The starting design is an antibody Fv modelled against the sulfurtransferase TusD of Sodalis glossinidius.

Target: MSLDYCLMVTGPAYGNQRASSALQFARALLECGHRLGTVFFYQDGVHNANRLSAPAGDEVDLVRAWHELAQQHQVALHVCAAAALRRGVTDALQASLLKRSGENLQPGFELSGLGSLVQAALGCDRFIQF

Starting design: VH: QVQLVESGGGVVRPGRSLRLSCAASGFTISDYFMNWVRQAPGKGLEWVAYIVPGTGKKYYRDSVKGRFTISRDDSKNTLYLQMNSLRTEDTAVYYCARIEVSDDSNDPPIWGMDVWGLGTTVTVSS VL: DIVMTQSPLSLSVTPGEPASISCRSSQSLYGVLIPYALDWYLQKPGHSPQLLIYLVSNRFSGVPDRFSGSGSGTEYTLKISRVEAEDVGVYYCMQGLNRPFTFGQGTKLEIK

The predicted pose of the binder on its target:
């Protein structure tokens, strides 16, 4: 039976295993024939959307891996705007409004509010937090 | 101006079917989580089902799954509950209710059943 | 399923005096993004339910400021600072964290 999943990622791209575990889980559920509608990045998870991240040579480029997953499977990648801005992750619009020198949101990610996450969670069969 | 009006209730014997309607005005039902909630005589409130905005994905309480079908007709702005294989324990007043989930960045999001209909009575008895 | 348990189930109050209704959940209602999806509803005699308080402590539009909500974890409270005749009815808490959404049993408020 195919199920609709929504994931929330609270761990950063690097420094612990939560985000990499979430990506592995996302790939596994898709390979098993389930659907993944949304991945929502909250708290320190917003760093998964920072395109200026520079992983070590032997580390997975998780920011790029999320982008590629979204392209391959049409997964919405939502980033909590408040959590992102507090942590220095921004799109062009918010950077301009806050008079910051540039943007760093990875293509394929979108800033959004908590209402979008609640709607995603209530609209899926399984909601899983990392 | 925002209003929900249920209809289609009645008295039926066990095993029969009824279709409830909930006509909405003042808002577009496909933009909201639309719910059915019921209340047995002298009892409390019991959530029955909702339909997801946009996608129309449907979720039910276990006791009605397989027997009841929630649906909406966007052109008529109307929510439905098709109730099959009715049992005496389905006897209740049935309300439709809208869940508001707002994303206003300046206020805490509203979350709750902010608009309720007047209810329609379903009686299942032999 | 998350079980919501209200106490007391019935309450008789002298007009002008405070009232307090508690609601306990069988598990924490903490949500990381929307903490504590806990609502309070009032059903006046002969009417459909109406939203009073959403997300533990936020008064819905038009609700008098004598109503207040508080709580966290598994324990929640609705307080009415000065009960008025129009407050008569049955009060329900509801959790909206997980399907199925579940209500408490209701607390009937009456005037002495």
């Amino acid at each position: 039976m195919s199920l609709d999943y929504c994931l929330m990622v609270t761990g950063p791209a690097y420094g612990n295993q939560r985000a990499s575990s979430a990506l592995q889980f996302a790939r596994a559920l898709l390979e098993c024939g389930h659907r993944l509608g949304t991945v929502f990045f909250y708290q320190d998870g917003v760093h998964n959307a920072n395109r200026l991240s520079a992983p070590a040579g032997d580390e997975v480029d998780l920011v790029r891996a999320w982008h590629e997953l979204a392209q391959q499977h049409q997964v919405a990648l939502h980033v909590c705007a408040a959590a992102a801005l507090r942590r220095g992750v921004t799109d062009a619009l918010q950077a301009s409004l806050l008079k910051r020198s540039g943007e760093n949101l990875q293509p394929g990610f979108e800033l959004s509010g908590l209402g979008s996450l609640v709607q995603a969670a209530l609209g899926c069969d399984r909601f899983i937090q990392f | 101006q925002v209003q929900l009006v249920e209809s289609g209730g009645g008295v039926v014997r066990p095993g029969r079917s009824l279709r409830l309607s909930c006509a909405a005005s003042g808002f577009t039902i496909s933009d909201y989580f639309m719910n059915w909630v019921r209340q047995a005589p002298g009892k409390g409130l019991e959530w029955v089902a909702y339909i997801v905005p946009g996608t129309g994905k449907k979720y039910y309480r276990d006791s009605v799954k397989g027997r009841f079908t929630i649906s909406r007709d966007d052109s008529k702005n109307t929510l439905y509950l098709q109730m099959n294989s009715l049992r005496t324990e389905d006897t209740a007043v049935y309300y439709c209710a809208r869940i508001e989930v707002s994303d206003d960045s300046n206020d805490p999001p509203i979350w709750g059943m902010d608009v309720w209909g007047l209810g329609t009575t379903v009686t299942v008895s032999s | 399923d998350i079980v919501m348990t209200q106490s007391p189930l019935s309450l008789s109050v002298t007009p002008g005096e405070p009232a307090s209704i508690s609601c306990r959940s069988s598990q924490s209602l903490y949500g990381v993004l929307i903490p504590y999806a806990l609502d309070w509803y009032l059903q006046k005699p002969g009417h459909s339910p109406q939203l009073l308080i959403y997300l533990v402590s936020n008064r819905f539009s038009g609700v008098p400021d004598r109503f207040s909500g508080s709580g966290s974890g598994t324990e929640y409270t609705l307080k009415i600072s000065r009960v008025e005749a129009e407050d008569v009815g049955v009060y329900y808490c509801m959790q909206g964290l997980n399907r199925p959404f579940t209500f408490g049993q209701g607390t009937k408020l009456e005037i002495k």

Binder residues are marked HC (heavy chain) or LC (light chain), unmarked residues are the target's, and numbering is sequential along each chain. The antibody sits on the helix spanning Leu114 to Gly123. HC Phe33, HC Tyr50, HC Trp111 and LC Phe101 surround Leu122, while HC Lys57, HC Tyr59 and LC Arg99 make polar contacts around the helix's end. All structures and shifts in binding here are computed, not measured.

Problem: Identify the impact on binding of HC valine 52 to alanine, HC aspartate 103 to glutamate and LC asparagine 98 to histidine.

Solution: Predicted binding strength decreases. The smaller HC Ala52 only grazes Gly123, and HC Glu103 shifts its hydrogen bonding from Gly115 to Ser116. Either could contribute. The starting design remains the parent sequence, which only an improved mutant replaces.

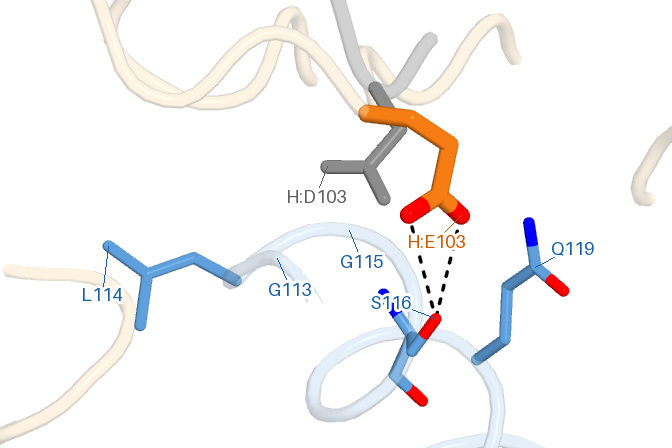
HC aspartate 103 to glutamate near Gly115 and Ser116, with the old side chain gray, the new orange and the target blue. The close-ups each come from a single predicted structure, whose polar contacts are dashed; the discussion ignores those that don't recur across predictions.

Problem: Would HC glutamate 100 to aspartate, LC isoleucine 34 to leucine and LC asparagine 98 to aspartate compromise the binder's hold?

Solution: Unlikely; the predicted hold stays about the same. LC Leu34 reaches Val118 as HC Val101 loses it, perhaps an even trade.

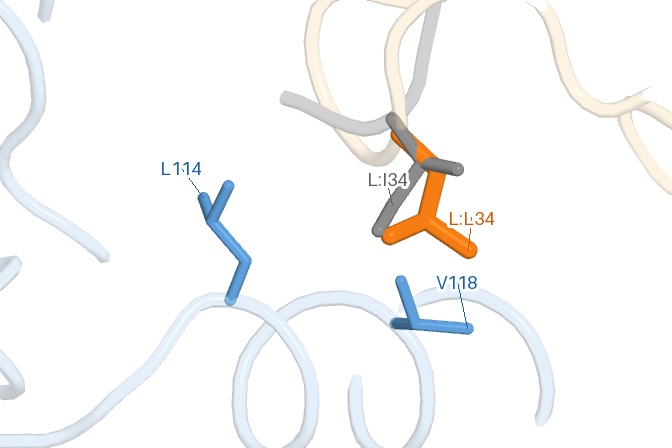
LC isoleucine 34 to leucine, with Leu114 and Val118.

Problem: Is the mutant with HC phenylalanine 33 to glutamine, HC tyrosine 50 to glutamine and HC valine 52 to leucine a downgrade?

Solution: Yes, a large predicted downgrade. No reliable pose emerges, so we can only infer that polar glutamines are poor substitutes for the rings that cover Leu122.

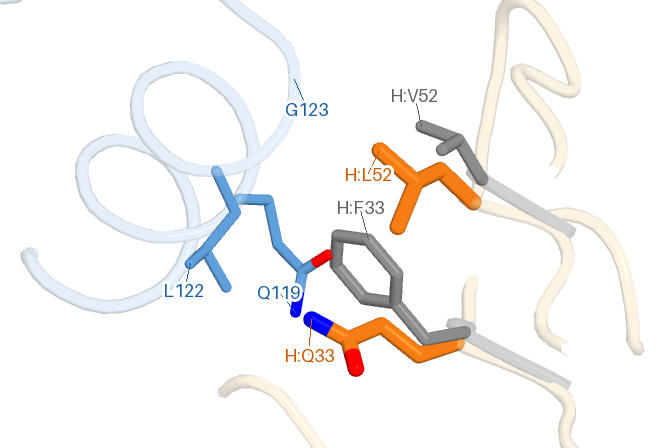
HC phenylalanine 33 to glutamine and HC valine 52 to leucine near Leu122 and Gly123, with the old binder overlaid on the new pose.

Problem: How do HC tyrosine 50 to tryptophan, HC tryptophan 111 to valine and LC arginine 99 to leucine affect binding?

Solution: Predicted strength falls sharply, and the binder's placement is uncertain. All three original residues meet Leu122, and a leucine side chain cannot replace arginine's hydrogen bonds to the target backbone.

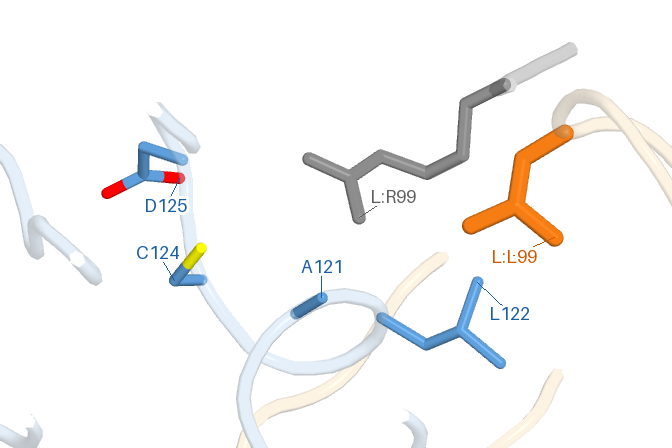
LC arginine 99 to leucine, with Leu122 and Cys124.

Problem: Would HC lysine 57 to histidine and HC valine 101 to tyrosine loosen the hold?

Solution: Yes, severely in the prediction, leaving no trustworthy pose. Histidine probably forfeits lysine's salt bridges to Asp4 and Asp125, and tyrosine may crowd the helix.

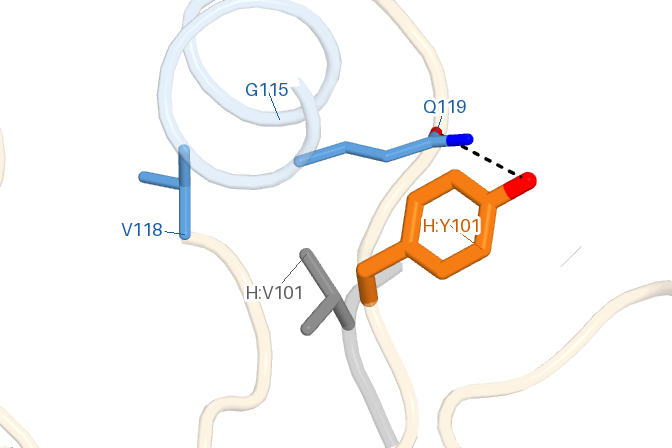
HC valine 101 to tyrosine, with Gly115, Val118 and Gln119.

Problem: Should HC aspartate 103 to threonine with LC glycine 96 to tryptophan be considered a downgrade?

Solution: No, it is predicted to be a lateral move. HC Thr103 hydrogen-bonds through its backbone to Gly113 and Ser116, which requires no acidic side chain. LC Trp96 merely brushes the helix.

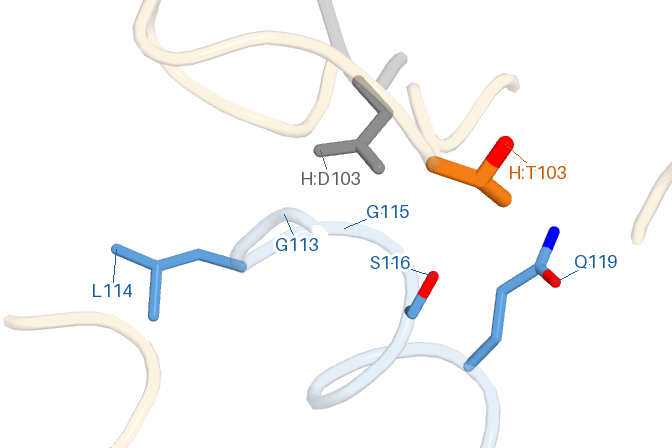
HC aspartate 103 to threonine, with Gly113, Ser116 and Gln119.

Problem: Identify the impact of HC phenylalanine 33 to histidine, HC tyrosine 59 to leucine and HC aspartate 103 to leucine.

Solution: Computed binding weakens greatly, with no dependable pose to inspect. Plausibly the leucines sacrifice hydrogen bonds at both ends of the helix, while histidine covers Leu122 less well.

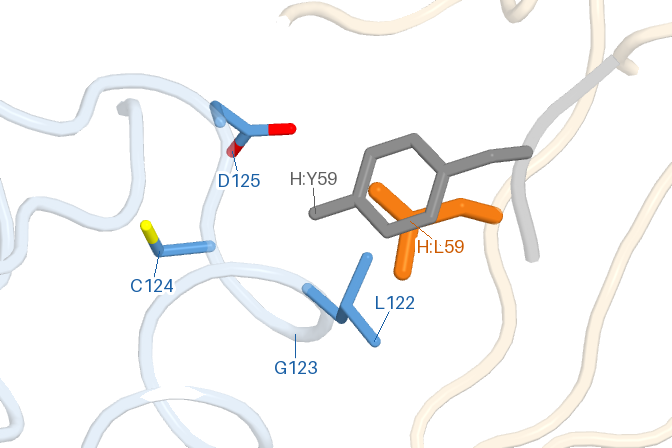
HC tyrosine 59 to leucine, with Cys124 and Asp125.

Problem: Would HC serine 105 to glycine and HC aspartate 107 to glycine compromise the hold?

Solution: Unlikely; the modelled hold is much the same. Neither original side chain steadily engages the target, so there seems little to lose.

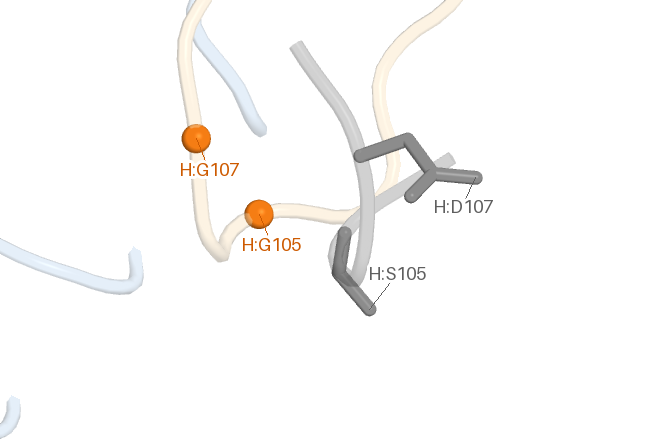
HC serine 105 to glycine and HC aspartate 107 to glycine.

Problem: Is HC tyrosine 59 to leucine with LC valine 32 to serine a step down from the parent sequence?

Solution: Yes, a predicted downgrade. HC Leu59 lacks tyrosine's hydroxyl and loses the hydrogen bonds to Cys124 and Asp125. LC Ser32 gains one to Gln129, apparently without compensating.

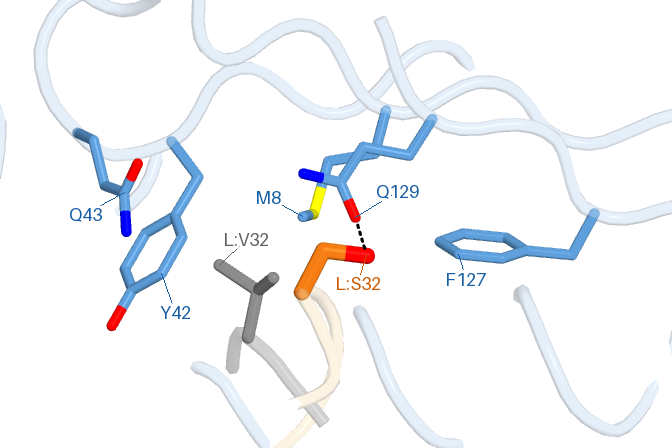
LC valine 32 to serine, with Met8, Tyr42 and Gln129.

Problem: How does binding respond to HC aspartate 107 to threonine, LC proline 35 to glutamate and LC asparagine 98 to aspartate?

Solution: Predicted strength is essentially unaffected. None of these positions makes lasting contact with the target, before or after.

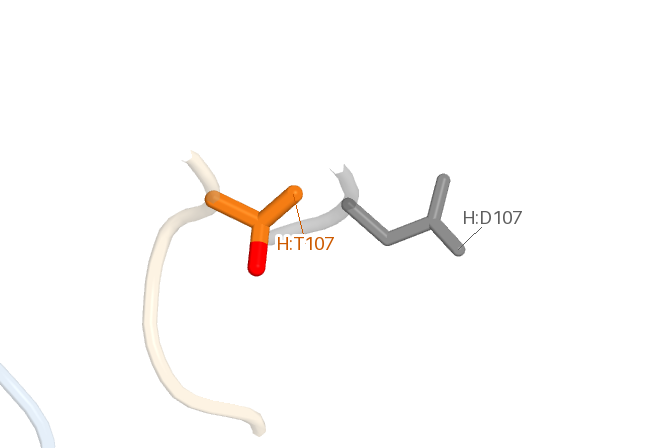
HC aspartate 107 to threonine.

Problem: Would HC phenylalanine 33 to valine and HC tyrosine 59 to leucine weaken the hold?

Solution: Yes, the expected loss is large. HC Val33 scarcely reaches Leu122, and HC Leu59 again gives up its hydrogen bonds. Weakening neighbouring anchors together may explain the severity.

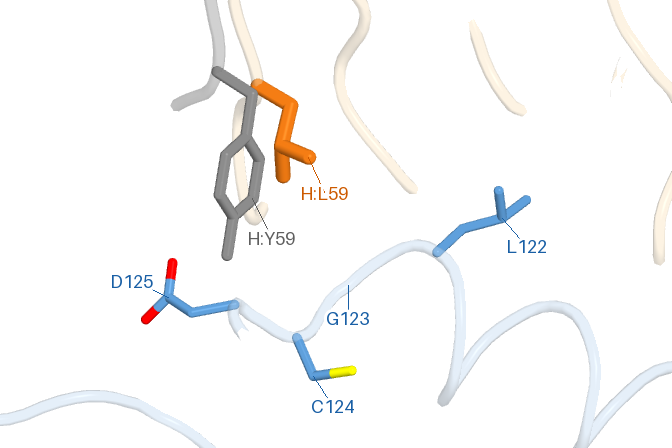
HC tyrosine 59 to leucine, with Leu122 through Asp125.

Problem: Does HC tyrosine 32 to serine with HC phenylalanine 33 to tyrosine count as a downgrade?

Solution: Yes, predicted binding is weaker. HC Tyr33 keeps its packing and adds a hydrogen bond to the Gln119 backbone, while HC position 32 has no steady contact either way. The contacts do not explain the loss.

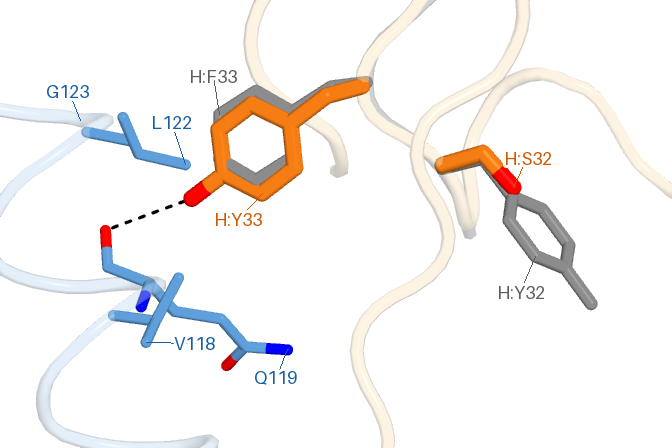
HC tyrosine 32 to serine and HC phenylalanine 33 to tyrosine, with Gln119 and Leu122.

Problem: Identify the impact of HC asparagine 106 to phenylalanine, HC tryptophan 111 to glutamine and LC isoleucine 34 to tyrosine.

Solution: Predicted binding strength increases, and this mutant becomes the parent sequence. LC Tyr34 settles against Val118 and HC Pro109 against Leu114, possibly outweighing the lost tryptophan packing. HC Phe106 has no steady contact in this model, and no single change can be credited.

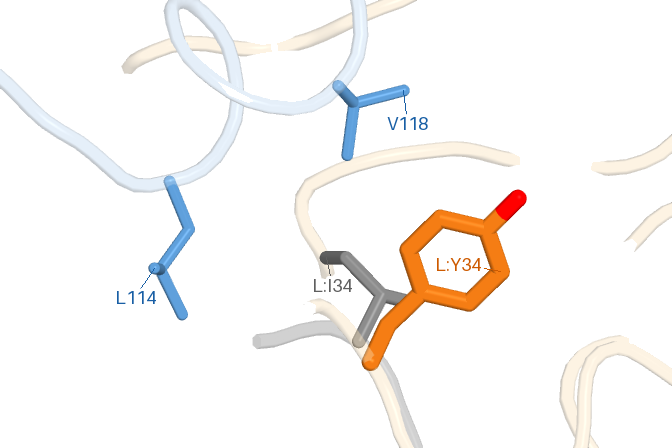
LC isoleucine 34 to tyrosine, with Leu114 and Val118.

Problem: Would HC serine 105 to leucine and LC proline 35 to glutamate compromise the hold?

Solution: Unlikely; the hold is predicted to tighten, and both changes carry forward. HC Leu105 lays a nonpolar side chain against Ala81 and Ser112, which may help by widening the interface. LC Glu35 stays off the target, though its loop's contacts rearrange, bringing LC Tyr34 onto Tyr42.

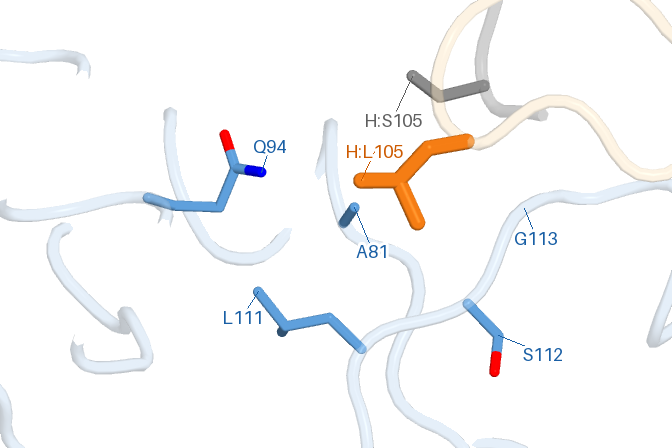
HC serine 105 to leucine near Ala81 and Ser112, with the old binder overlaid on the new pose.

Problem: Is the mutant with HC proline 109 to leucine, LC leucine 33 to phenylalanine and LC arginine 99 to serine a downgrade?

Solution: Yes, by prediction. The short LC Ser99 loses the hydrogen bonds to the Leu122 and Cys124 backbone, and HC Tyr59 loses those to Asp125. HC Leu109 gains Val118 while LC Phe33 loses Leu114, so packing seems to offer little compensation.

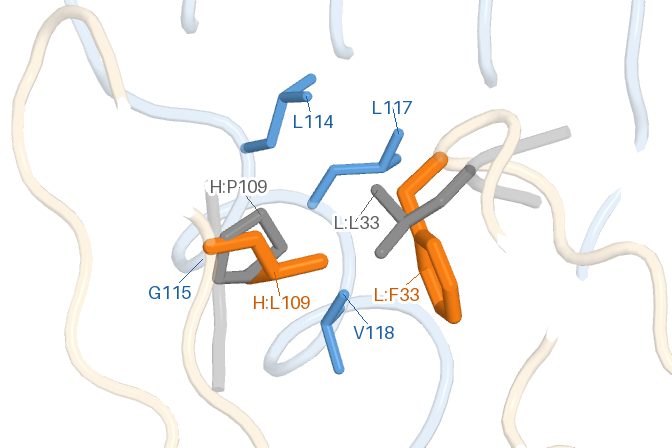
LC leucine 33 to phenylalanine and HC proline 109 to leucine, with Leu114 and Val118.

Problem: What do HC isoleucine 99 to leucine and HC serine 102 to threonine do to binding?

Solution: Computed strength increases, and both changes join the parent sequence. HC Leu99 only skims Leu122, as HC Thr102 does Gly115, so the contacts leave the gain unexplained.

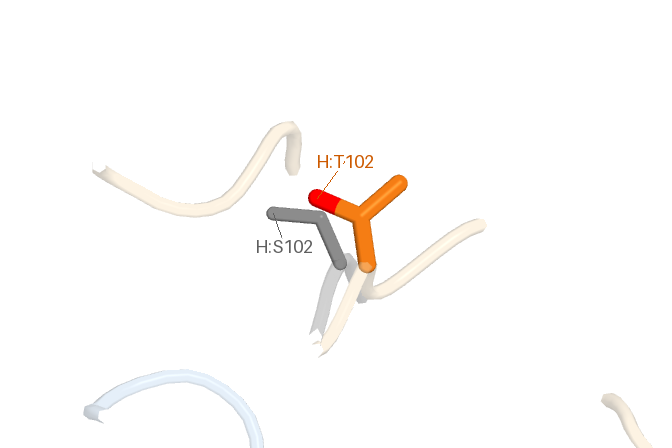
HC serine 102 to threonine.

Problem: Would HC valine 101 to serine and HC aspartate 103 to threonine loosen the hold?

Solution: Yes, the modelled hold weakens. HC Ser101 keeps its backbone hydrogen bond to Gln119 but loses valine's packing along the helix, and HC Thr103 no longer bonds to Ser116. Threonine's tolerance in an earlier mutant points toward the lost valine, although the parent sequence differs.

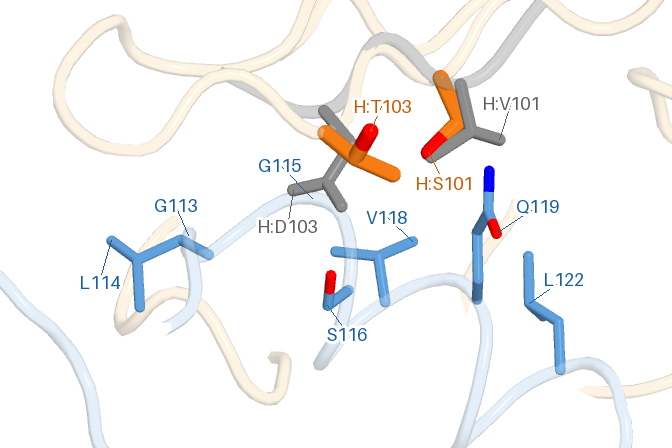
HC valine 101 to serine and HC aspartate 103 to threonine, with Ser116, Val118 and Gln119.

Problem: Should HC phenylalanine 106 to threonine with HC proline 109 to asparagine be considered a downgrade?

Solution: Yes, a predicted downgrade. In this parent sequence, HC Phe106 rests on Ala81, Ala82, Leu85 and Gln94, and HC Pro109 on Leu114 and Gly115. Both polar replacements lose these contacts, suggesting that this surface prefers nonpolar partners.

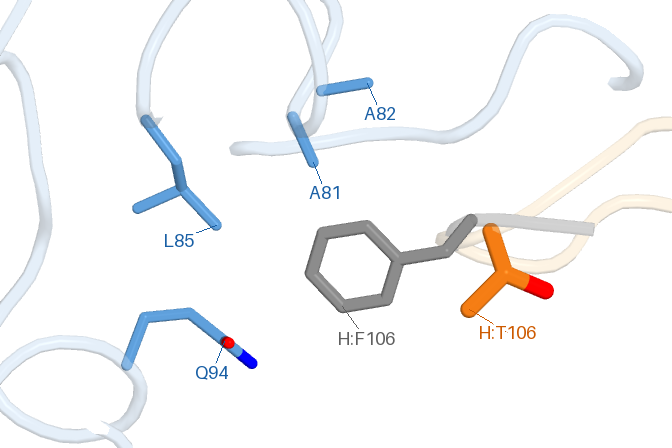
HC phenylalanine 106 to threonine, with Ala81, Ala82, Leu85 and Gln94.

The best design overall is predicted to bind far better than the start. It carries HC Leu99, HC Thr102, HC Leu105, HC Phe106, HC Gln111, LC Tyr34 and LC Glu35, and its interface is modelled with confidence.

Final design: VH: QVQLVESGGGVVRPGRSLRLSCAASGFTISDYFMNWVRQAPGKGLEWVAYIVPGTGKKYYRDSVKGRFTISRDDSKNTLYLQMNSLRTEDTAVYYCARLEVTDDLFDPPIQGMDVWGLGTTVTVSS VL: DIVMTQSPLSLSVTPGEPASISCRSSQSLYGVLYEYALDWYLQKPGHSPQLLIYLVSNRFSGVPDRFSGSGSGTEYTLKISRVEAEDVGVYYCMQGLNRPFTFGQGTKLEIK

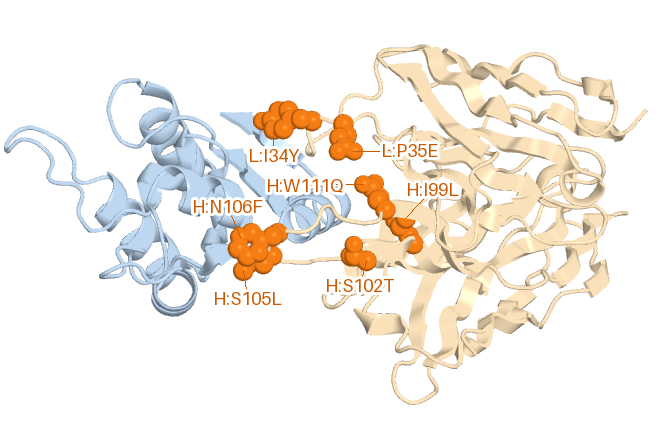
The final complex, with the target pale blue, the binder pale orange and side chains that differ from the start as orange spheres.

The predictions favor nonpolar cover along the target's helix: phenylalanine at HC 33 against Gln119 and Leu122, a compact valine at HC 101, and proline at HC 109 beside Leu114. Around the helix's end they favor polar anchors, with HC Tyr50, HC Tyr59 and LC Arg99 hydrogen-bonding to the backbone and HC Lys57 pairing with Asp4 and Asp125. They also favor large side chains that broaden the interface: HC Leu105 and HC Phe106 on the patch around Ala81, and LC Tyr34, which ends up against Tyr42 and Gln43 and hydrogen-bonded to Gln129.

Because the changes come in groups, these preferences remain inferences. Still, every mutant that replaces HC Phe33, HC Tyr50, HC Val52, HC Lys57, HC Tyr59, HC Val101 or LC Arg99 is predicted to bind worse. The predictions therefore favor adding contact at the rim, and avoiding changes that strip the anchors' hydrogen bonds or put small or polar side chains where the binder packs on the helix.